# Mutations in a nanobody directed at a RelE/StbE family toxin

The target was an addiction module toxin of the RelE/StbE family.

Target sequence: MIVVWLQDALDDLDRNIDYIAERNPSAAVDQDELITDQVSAHANFPEMGRTGRMKTTRELVIQGTAFIAVYRVKKRYKIVEVIRLLHGNQQWP

Starting nanobody, numbered sequentially along the chain: QVQLVESGGGLVQAGGSLRLSCAASGSVSYIKLMGWYRQAPGKQRDFLAVITRNGIASYADSVKGRFTISRDNAKNTAYLQMNSLKVEDTAVYYCAARLLVSGGKSYWGQGTQVTVSS

Backbone model:
Amino acid sequence: MIVVWLQDALDDLDRNIDYIAERNPSAAVDQDELITDQVSAHANFPEMGRTGRMKTTRELVIQGTAFIAVYRVKKRYKIVEVIRLLHGNQQWP
Amino acid sequence: QVQLVESGGGLVQAGGSLRLSCAASGSVSYIKLMGWYRQAPGKQRDFLAVITRNGIASYADSVKGRFTISRDNAKNTAYLQMNSLKVEDTAVYYCAARLLVSGGKSYWGQGTQVTVSS
């Protein structure tokens, strides 16, 4: 399946990467790799994520980070749609 | 299908300056991070600087205050301004980029040689 990042999820990614880069520049590269590689690999098995907080969503815990990807599977279009990228303690919705 | 090409390397006297460029081409749609690394003979590749899509730049301690990373998102190009160069800065300098699409791998340039003479 193809991964599509909604604008809110892109903004989340950019904000989280900016925050990490300010504090630890090499960690920003490592964390970006973990997030995007795991989301991309997960698109091959999108049903493996846990049931999300919101109806019709699923969640992928990004191993080695404090982040959770919230996504939907659009089976008709063969798309995994990333809605948000949350810090583990962040309240959402 | 993404290529990074470094330019601007060369020979410079200690205390001098160089500006490196790294242009990304191909299927370049969303570059999250661009960075610079260097590798001297017989050493590990060292991190130097990274810049985010929003322009947040951060540096290794060894080059803080002497090197400045910048980027032009419209040109998919990163720059490294290197001032007050020292003989120990002699290395092959590599550009790297992290793209959002497909696998999330780092893309690396071929490297450009920087030689600082005393």
């Amino acid at each position: 399946m193809i991964v599509v990042w909604l604008q809110d999820a892109l903004d989340d990614l950019d904000r989280n990467i900016d925050y990490i880069a300010e504090r630890n520049p090499s960690a920003a590269v490592d964390q970006d790799e973990l997030i995007t590689d795991q989301v991309s690999a997960h698109a091959n098995f999108p049903e493996m994520g846990r049931t999300g907080r919101m109806k019709t969503t699923r969640e992928l815990v990004i191993q080695g980070t404090a982040f959770i990807a919230v996504y939907r599977v659009k089976k008709r279009y063969k798309i995994v749609e990333v809605i948000r990228l949350l810090h583990g303690n962040q309240q959402w919705p | 299908q993404v290529q990074l090409v470094e330019s601007g390397g060369g020979l410079v006297q200690a205390g001098g300056s160089l500006r490196l460029s790294c242009a990304a081409s191909g299927s370049v749609s969303y570059i999250k991070l661009m960075g610079w690394y260097r590798q001297a003979p017989g050493k590990q590749r060292d991190f130097l600087a990274v810049i985010t899509r929003n322009g947040i730049a951060s540096y290794a301690d060894s080059v803080k205050g002497r090197f400045t990373i910048s980027r032009d998102n419209a040109k998919n190009t990163a720059y490294l301004q290197m001032n007050s160069l020292k003989v120990e800065d002699t290395a092959v300098y590599y550009c790297a980029a992290r793209l959002l699409v497909s696998g999330g791998k780092s893309y690396w340039g071929q490297g450009t040689q920087v030689t600082v003479s005393s």

All structures and changes in binding were computed, not measured.

## The CDR2 contacts

The first mutation, N54D, appeared to impair predicted binding severely. In the starting design, N54 of the binder's CDR2 lay against target D18 and formed a hydrogen bond with it. The variant had no reliable bound pose, probably because a hydrogen-bond donor had become a negative charge facing another aspartate.

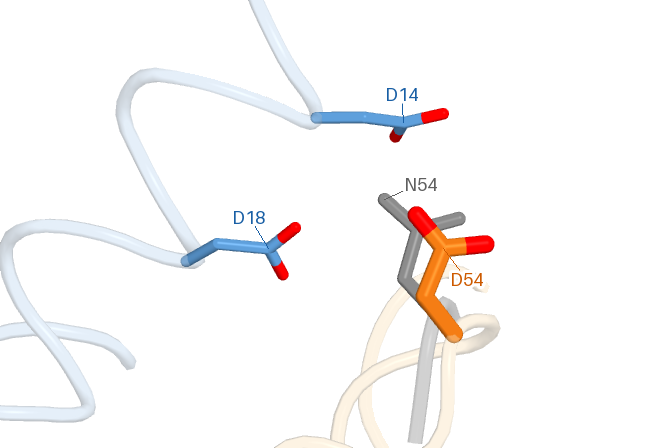
N54D laid onto the earlier pose, with the old side chain in gray, the new one in orange, and target D14 and D18 in blue. These views use one predicted model apiece and draw its polar contacts as dashes; a bond that most other predictions lack is treated as absent in the text.

All told, the T52K variant was predicted to bind far more weakly. Binder T52 had rested on target I17 and hydrogen-bonded to D18. Lysine might have complemented that aspartate's charge, but the complex could not be modelled with confidence, suggesting that the site needed a short side chain.

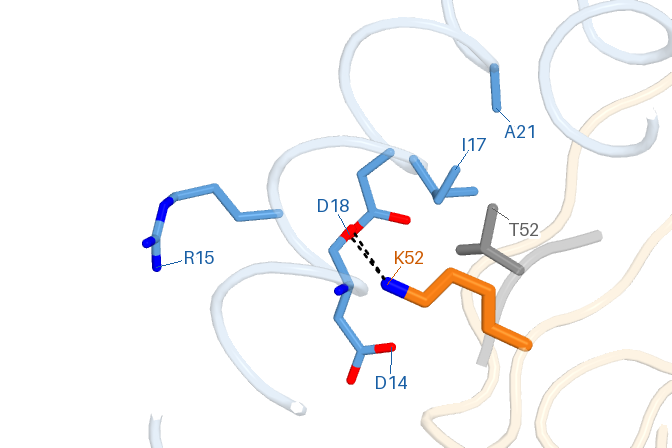
T52K with target D14, R15, I17, D18 and A21.

When introduced into this binder, R53S greatly impaired computed binding and left its placement uncertain. Binder R53 had only grazed target D14, so direct contacts did not explain the size of the loss. Its positive charge may have helped near this acidic stretch of helix.

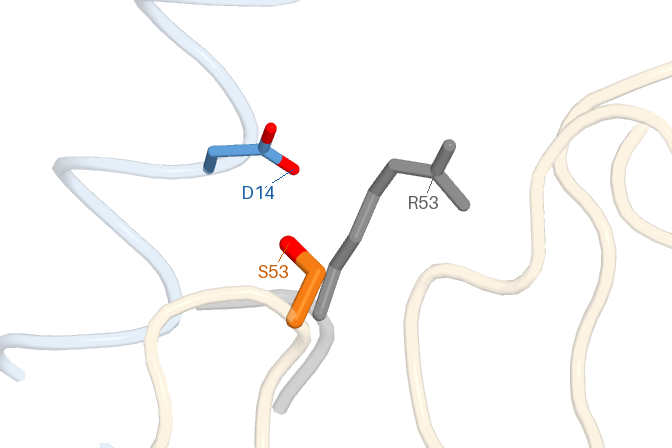
R53S with target D14.

The main finding for S58F was a much weaker predicted interaction. Binder S58 had hydrogen-bonded to the backbone of target A21 and sat against P25. No dependable pose emerged with phenylalanine, whose ring was probably too large to lie so near the target backbone.

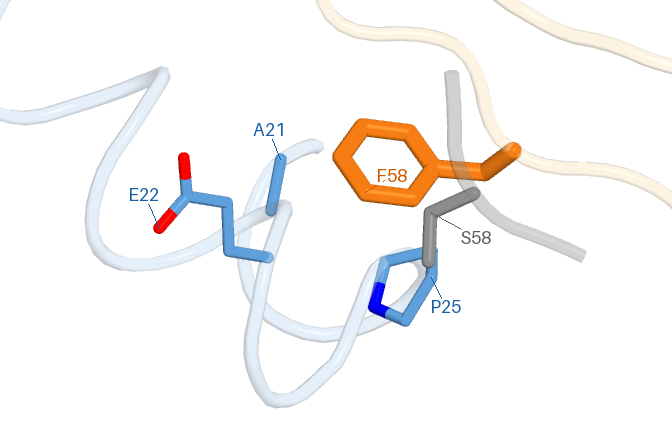
S58F with target A21, E22 and P25.

## Contacts across the three loops

L100I appeared to have essentially no effect on predicted binding. At this CDR3 position, isoleucine lay against target W5 and L10 as leucine had, consistent with either aliphatic side chain suiting the hydrophobic patch. The mutation was not kept, and the starting design remained the running best.

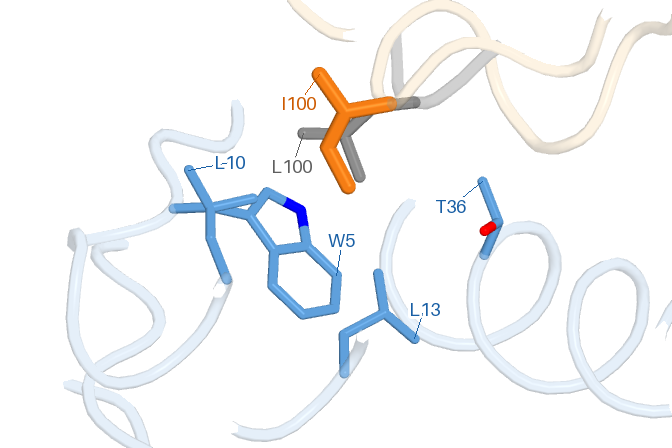
L100I with target W5, L10, L13 and T36.

Overall, the N54Q candidate was expected to bind much more weakly, and it yielded no trustworthy pose. Glutamine retained the amide group through which asparagine could bond to target D18, but added a methylene. Together with N54D, this suggested that both the chemistry and the reach of asparagine mattered.

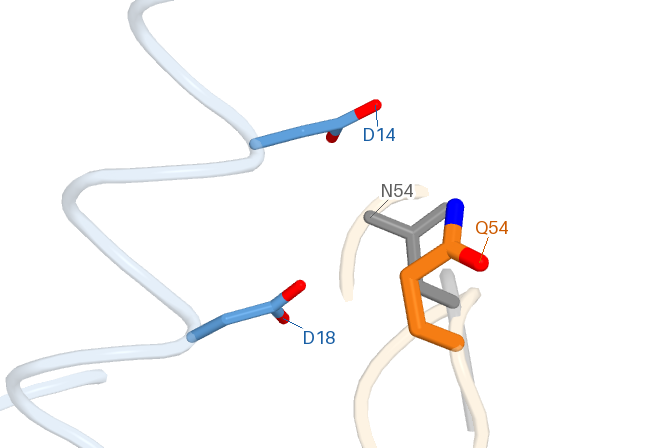
N54Q with target D14 and D18.

Placed in CDR1, Y30V impaired modelled binding. The tyrosine had covered target L10 and hydrogen-bonded to D14, whereas valine, apparently too short, made no lasting contact. Elsewhere, binder R53 gained a salt bridge to target D14 and binder R98 settled against target D32, but binder L100 lost its contact with target W5.

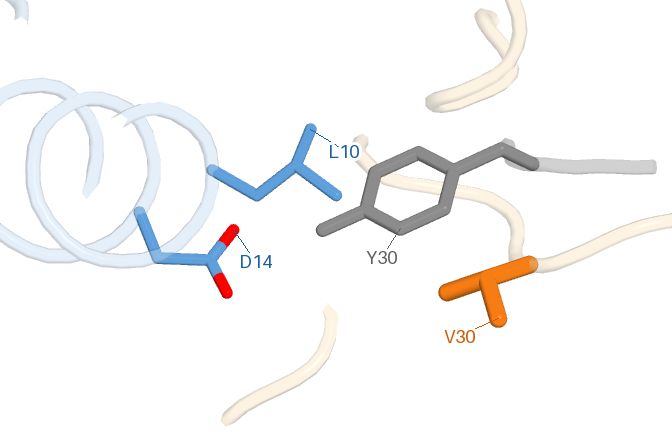
Y30V with target L10 and D14.

The notable point about L33S was that it sharply weakened the computed interaction. Binder L33, also in CDR1, had nestled among target I17, V29 and D32. The serine variant could not be placed with confidence, plausibly because a small polar group could not fill this largely nonpolar site.

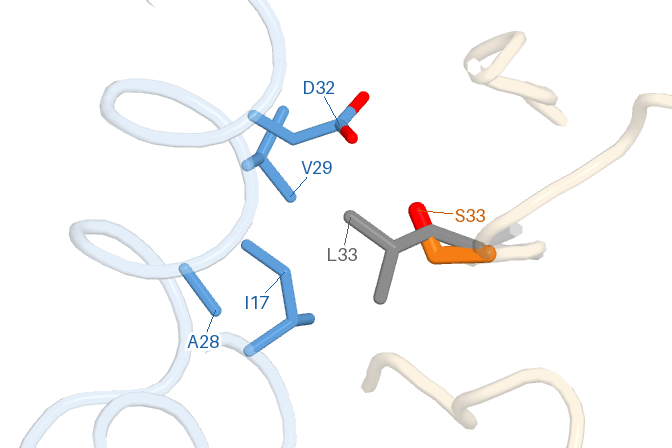
L33S laid onto the earlier pose, with target I17, A28, V29 and D32.

S58V appeared to reduce predicted binding substantially and gave no well-defined complex. Valine lacked the hydroxyl available for bonding to the backbone of target A21, and it added branched bulk beside P25. This candidate alone could not distinguish the two effects.

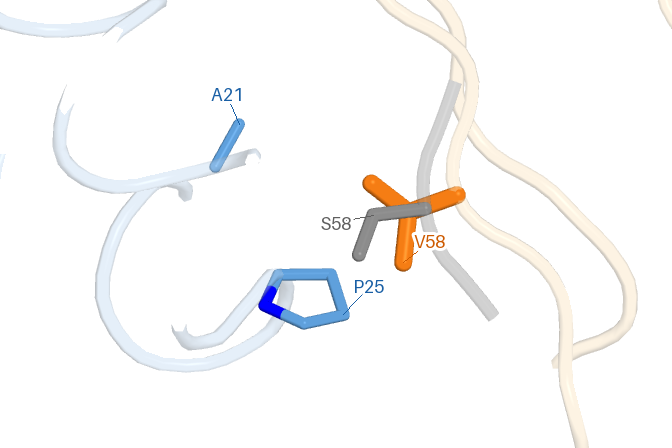
S58V with target A21 and P25.

## The CDR3 loop

On balance, the G103R variant was computed to bind more weakly. Binder G103 had brushed target D37 and S40, and arginine only skimmed T36 and D37, forming no salt bridge. Binder K32 gained a contact with target I17 and a hydrogen bond to target T36, while binder R98 lost its own bond to T36. The larger residue may have disturbed the loop while adding little itself.

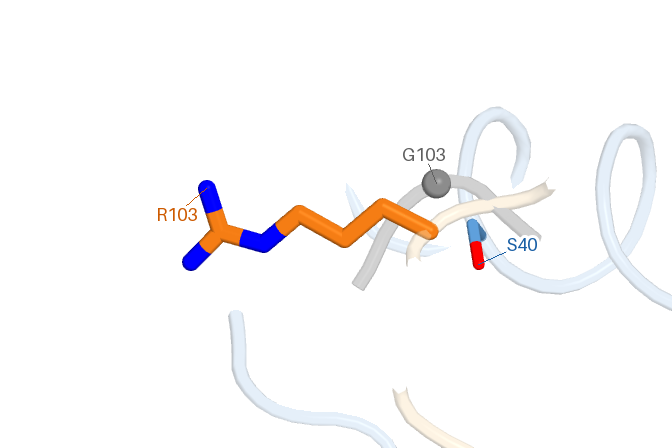
G103R with target S40.

In this binder, L100Y caused a large drop in predicted binding. Leucine had fitted against target W5 and L10, but tyrosine produced no reliable pose. Because isoleucine had been tolerated, the patch seemed to suit a medium-sized aliphatic group better than a larger ring bearing a hydroxyl.

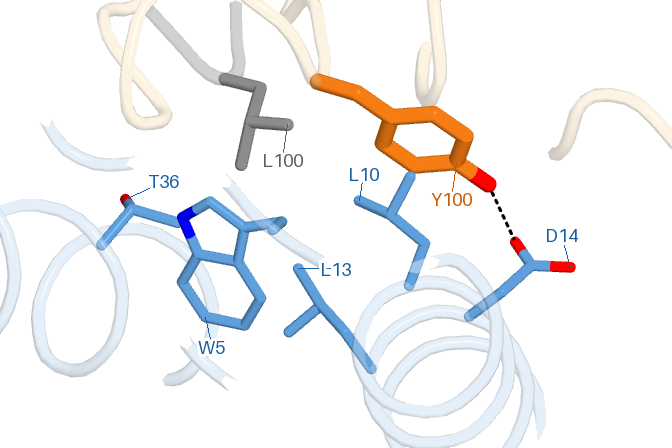
L100Y with target W5, L10, L13, D14 and T36.

The result for K105R was that it left the predicted interaction about the same. Neither lysine nor arginine made persistent contact with the target from this position, and the exchange preserved the charge. The starting design was still the running best.

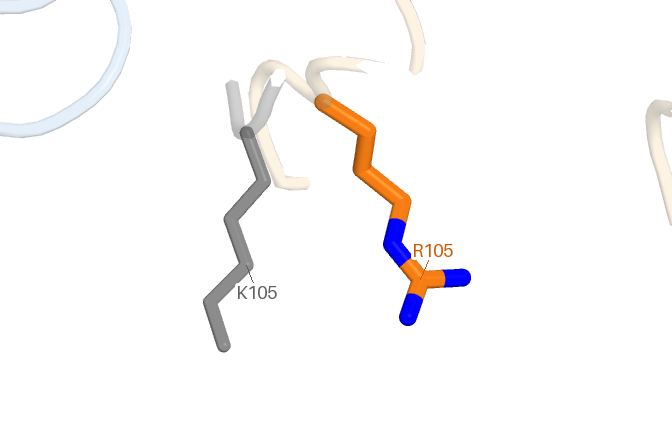
K105R, with no target residue close enough to be drawn.

## CDR2 and its far edge

S58L appeared to weaken modelled binding greatly, leaving the bound arrangement unresolved. Leucine might have seemed a suitable nonpolar partner for target P25. Like phenylalanine and valine, however, it probably needed more room than serine had occupied beside target A21 and P25.

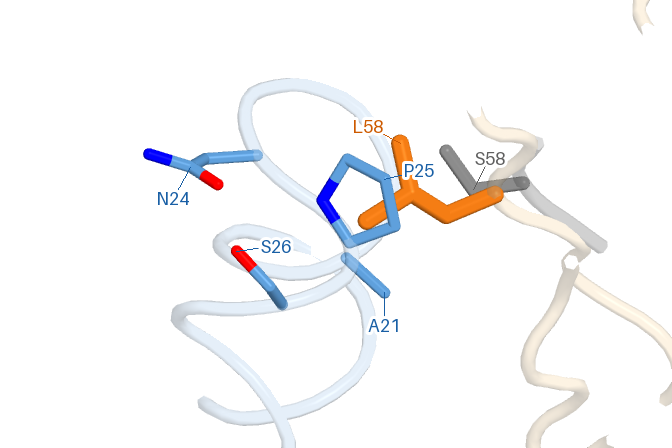
S58L laid onto the earlier pose, with target A21, N24, P25 and S26.

Taken as a whole, the S58D candidate was also predicted to bind far more weakly and lacked a dependable pose. Aspartate was polar, but it was larger than serine and would have brought a charge close to the backbone of target A21. The intolerance at this position thus extended beyond hydrophobic residues.

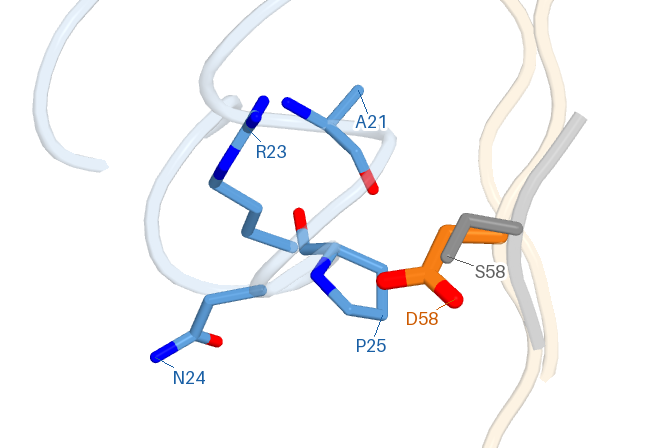
S58D laid onto the earlier pose, with target A21, R23, N24 and P25.

Once introduced, R53M severely impaired predicted binding, and no convincing complex was obtained. Methionine kept much of arginine's length but, like serine, removed its charge. This supported an electrostatic role for binder R53, although its marginal contact with target D14 left the explanation uncertain.

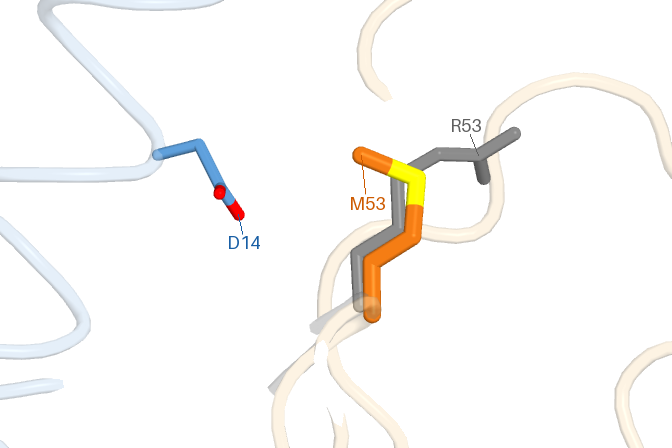
R53M with target D14.

The key observation for I56S was a far weaker computed interaction. Binder I56 had lain across target D18 and E22, whereas the serine variant could not be positioned reliably. Acidic side chains have nonpolar stems, and isoleucine probably covered them in a way that serine could not.

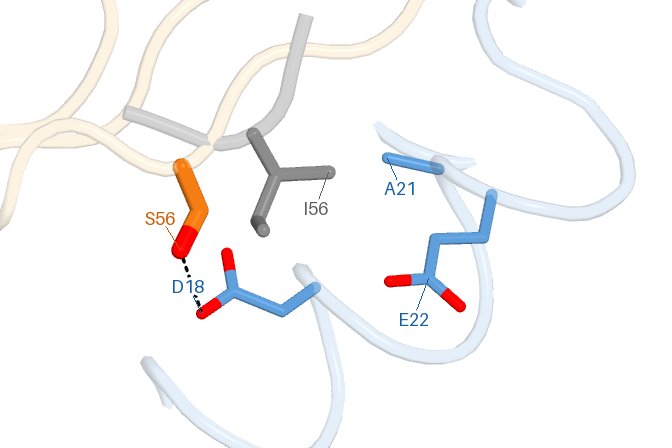
I56S with target D18, A21 and E22.

Y59I appeared to impair predicted binding. Both tyrosine and isoleucine made only glancing contact with target P25, so the contacts did not account for the loss. None of the mutations to this point was carried forward.

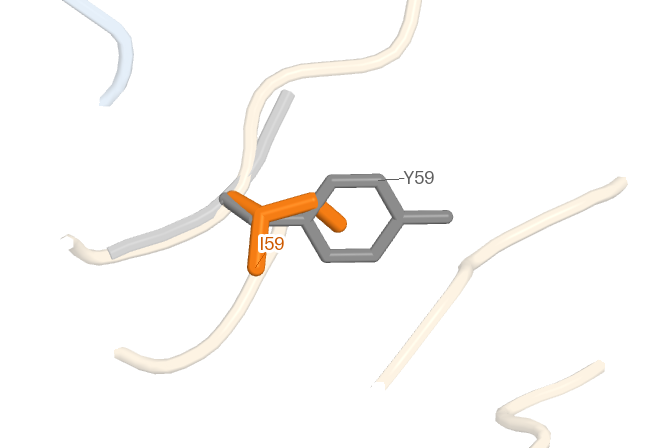
Y59I, with no target residue near enough to be shown.

All told, the S58G variant was predicted to bind more strongly, and it became the running best. Glycine gave up the hydrogen bond to the backbone of target A21 and only lightly touched A21 and P25. That bond was evidently dispensable. Since every larger replacement had fared much worse, limited space was the likeliest explanation, though glycine's backbone flexibility may also have contributed.

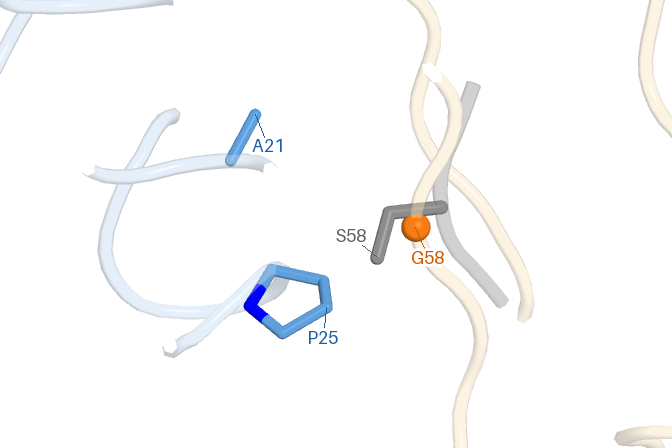
S58G with target A21 and P25.

## CDR1 opposite target D32

When introduced into the binder carrying S58G, K32T improved predicted binding and was retained. Binder K32 had leaned on target L13 and D32 and formed a salt bridge with the latter; threonine instead hydrogen-bonded to that aspartate. Binder R98 gained close contact with target D32, and binder L100 exchanged its contact with target L10 for one with T36. The shorter residue may have relieved crowding around an aspartate whose charge R98 already balanced.

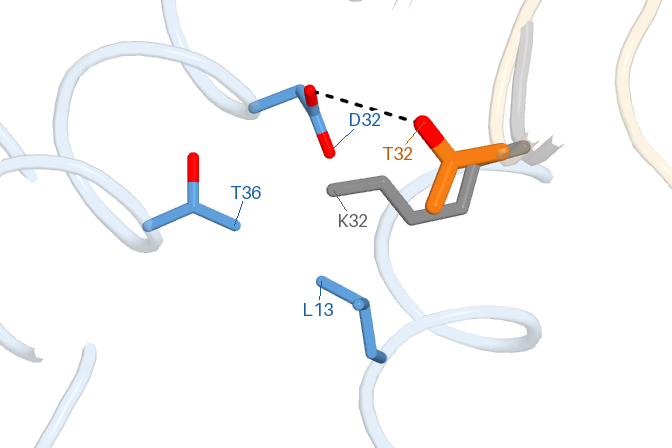
K32T with target L13, D32 and T36.

## The interface as a whole

The best design overall combined S58G and K32T and was predicted to bind far better than the starting nanobody, with a confidently modelled interface.

Final sequence: QVQLVESGGGLVQAGGSLRLSCAASGSVSYITLMGWYRQAPGKQRDFLAVITRNGIAGYADSVKGRFTISRDNAKNTAYLQMNSLKVEDTAVYYCAARLLVSGGKSYWGQGTQVTVSS

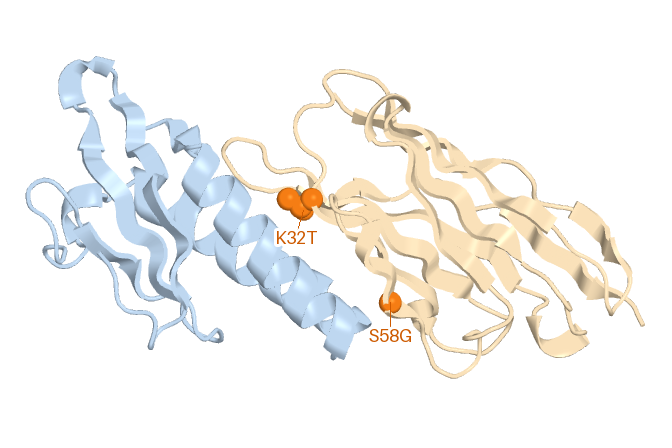
The whole final complex, with the target in pale blue, the binder in pale orange, and the mutated residues T32 and G58 as orange spheres.

The predictions favored a binder that met the target's helices with closely fitted nonpolar side chains. These were L33 against target I17, A28, V29 and D32, I56 across target D18 and E22, and a medium-sized aliphatic residue at position 100 beside target W5. Binder F47 and V50 also lay against target P25, although neither was varied.

For the target's acidic residues, the predictions favored hydrogen-bond donors of the appropriate length: binder Y30 for target D14, binder T52 and N54 for target D18, and threonine over lysine at binder position 32 for target D32. Binder R98, which was not varied, formed salt bridges with target D32 and D37 and a hydrogen bond to T36. Arginine at binder position 53 and tyrosine at 59 were preferred despite their slight contacts, and position 58 did best as glycine.

The predictions argued against anything larger than serine at binder position 58, an acid or a longer amide at 54, and loss of the charge at 53. They also disfavored shrinking the side chain at 30, 33 or 56, and placing lysine at 52, tyrosine at 100 or arginine at 103. Fit seemed to matter more than preserving every polar bond, since one retained mutation removed a hydrogen bond and the other a salt bridge.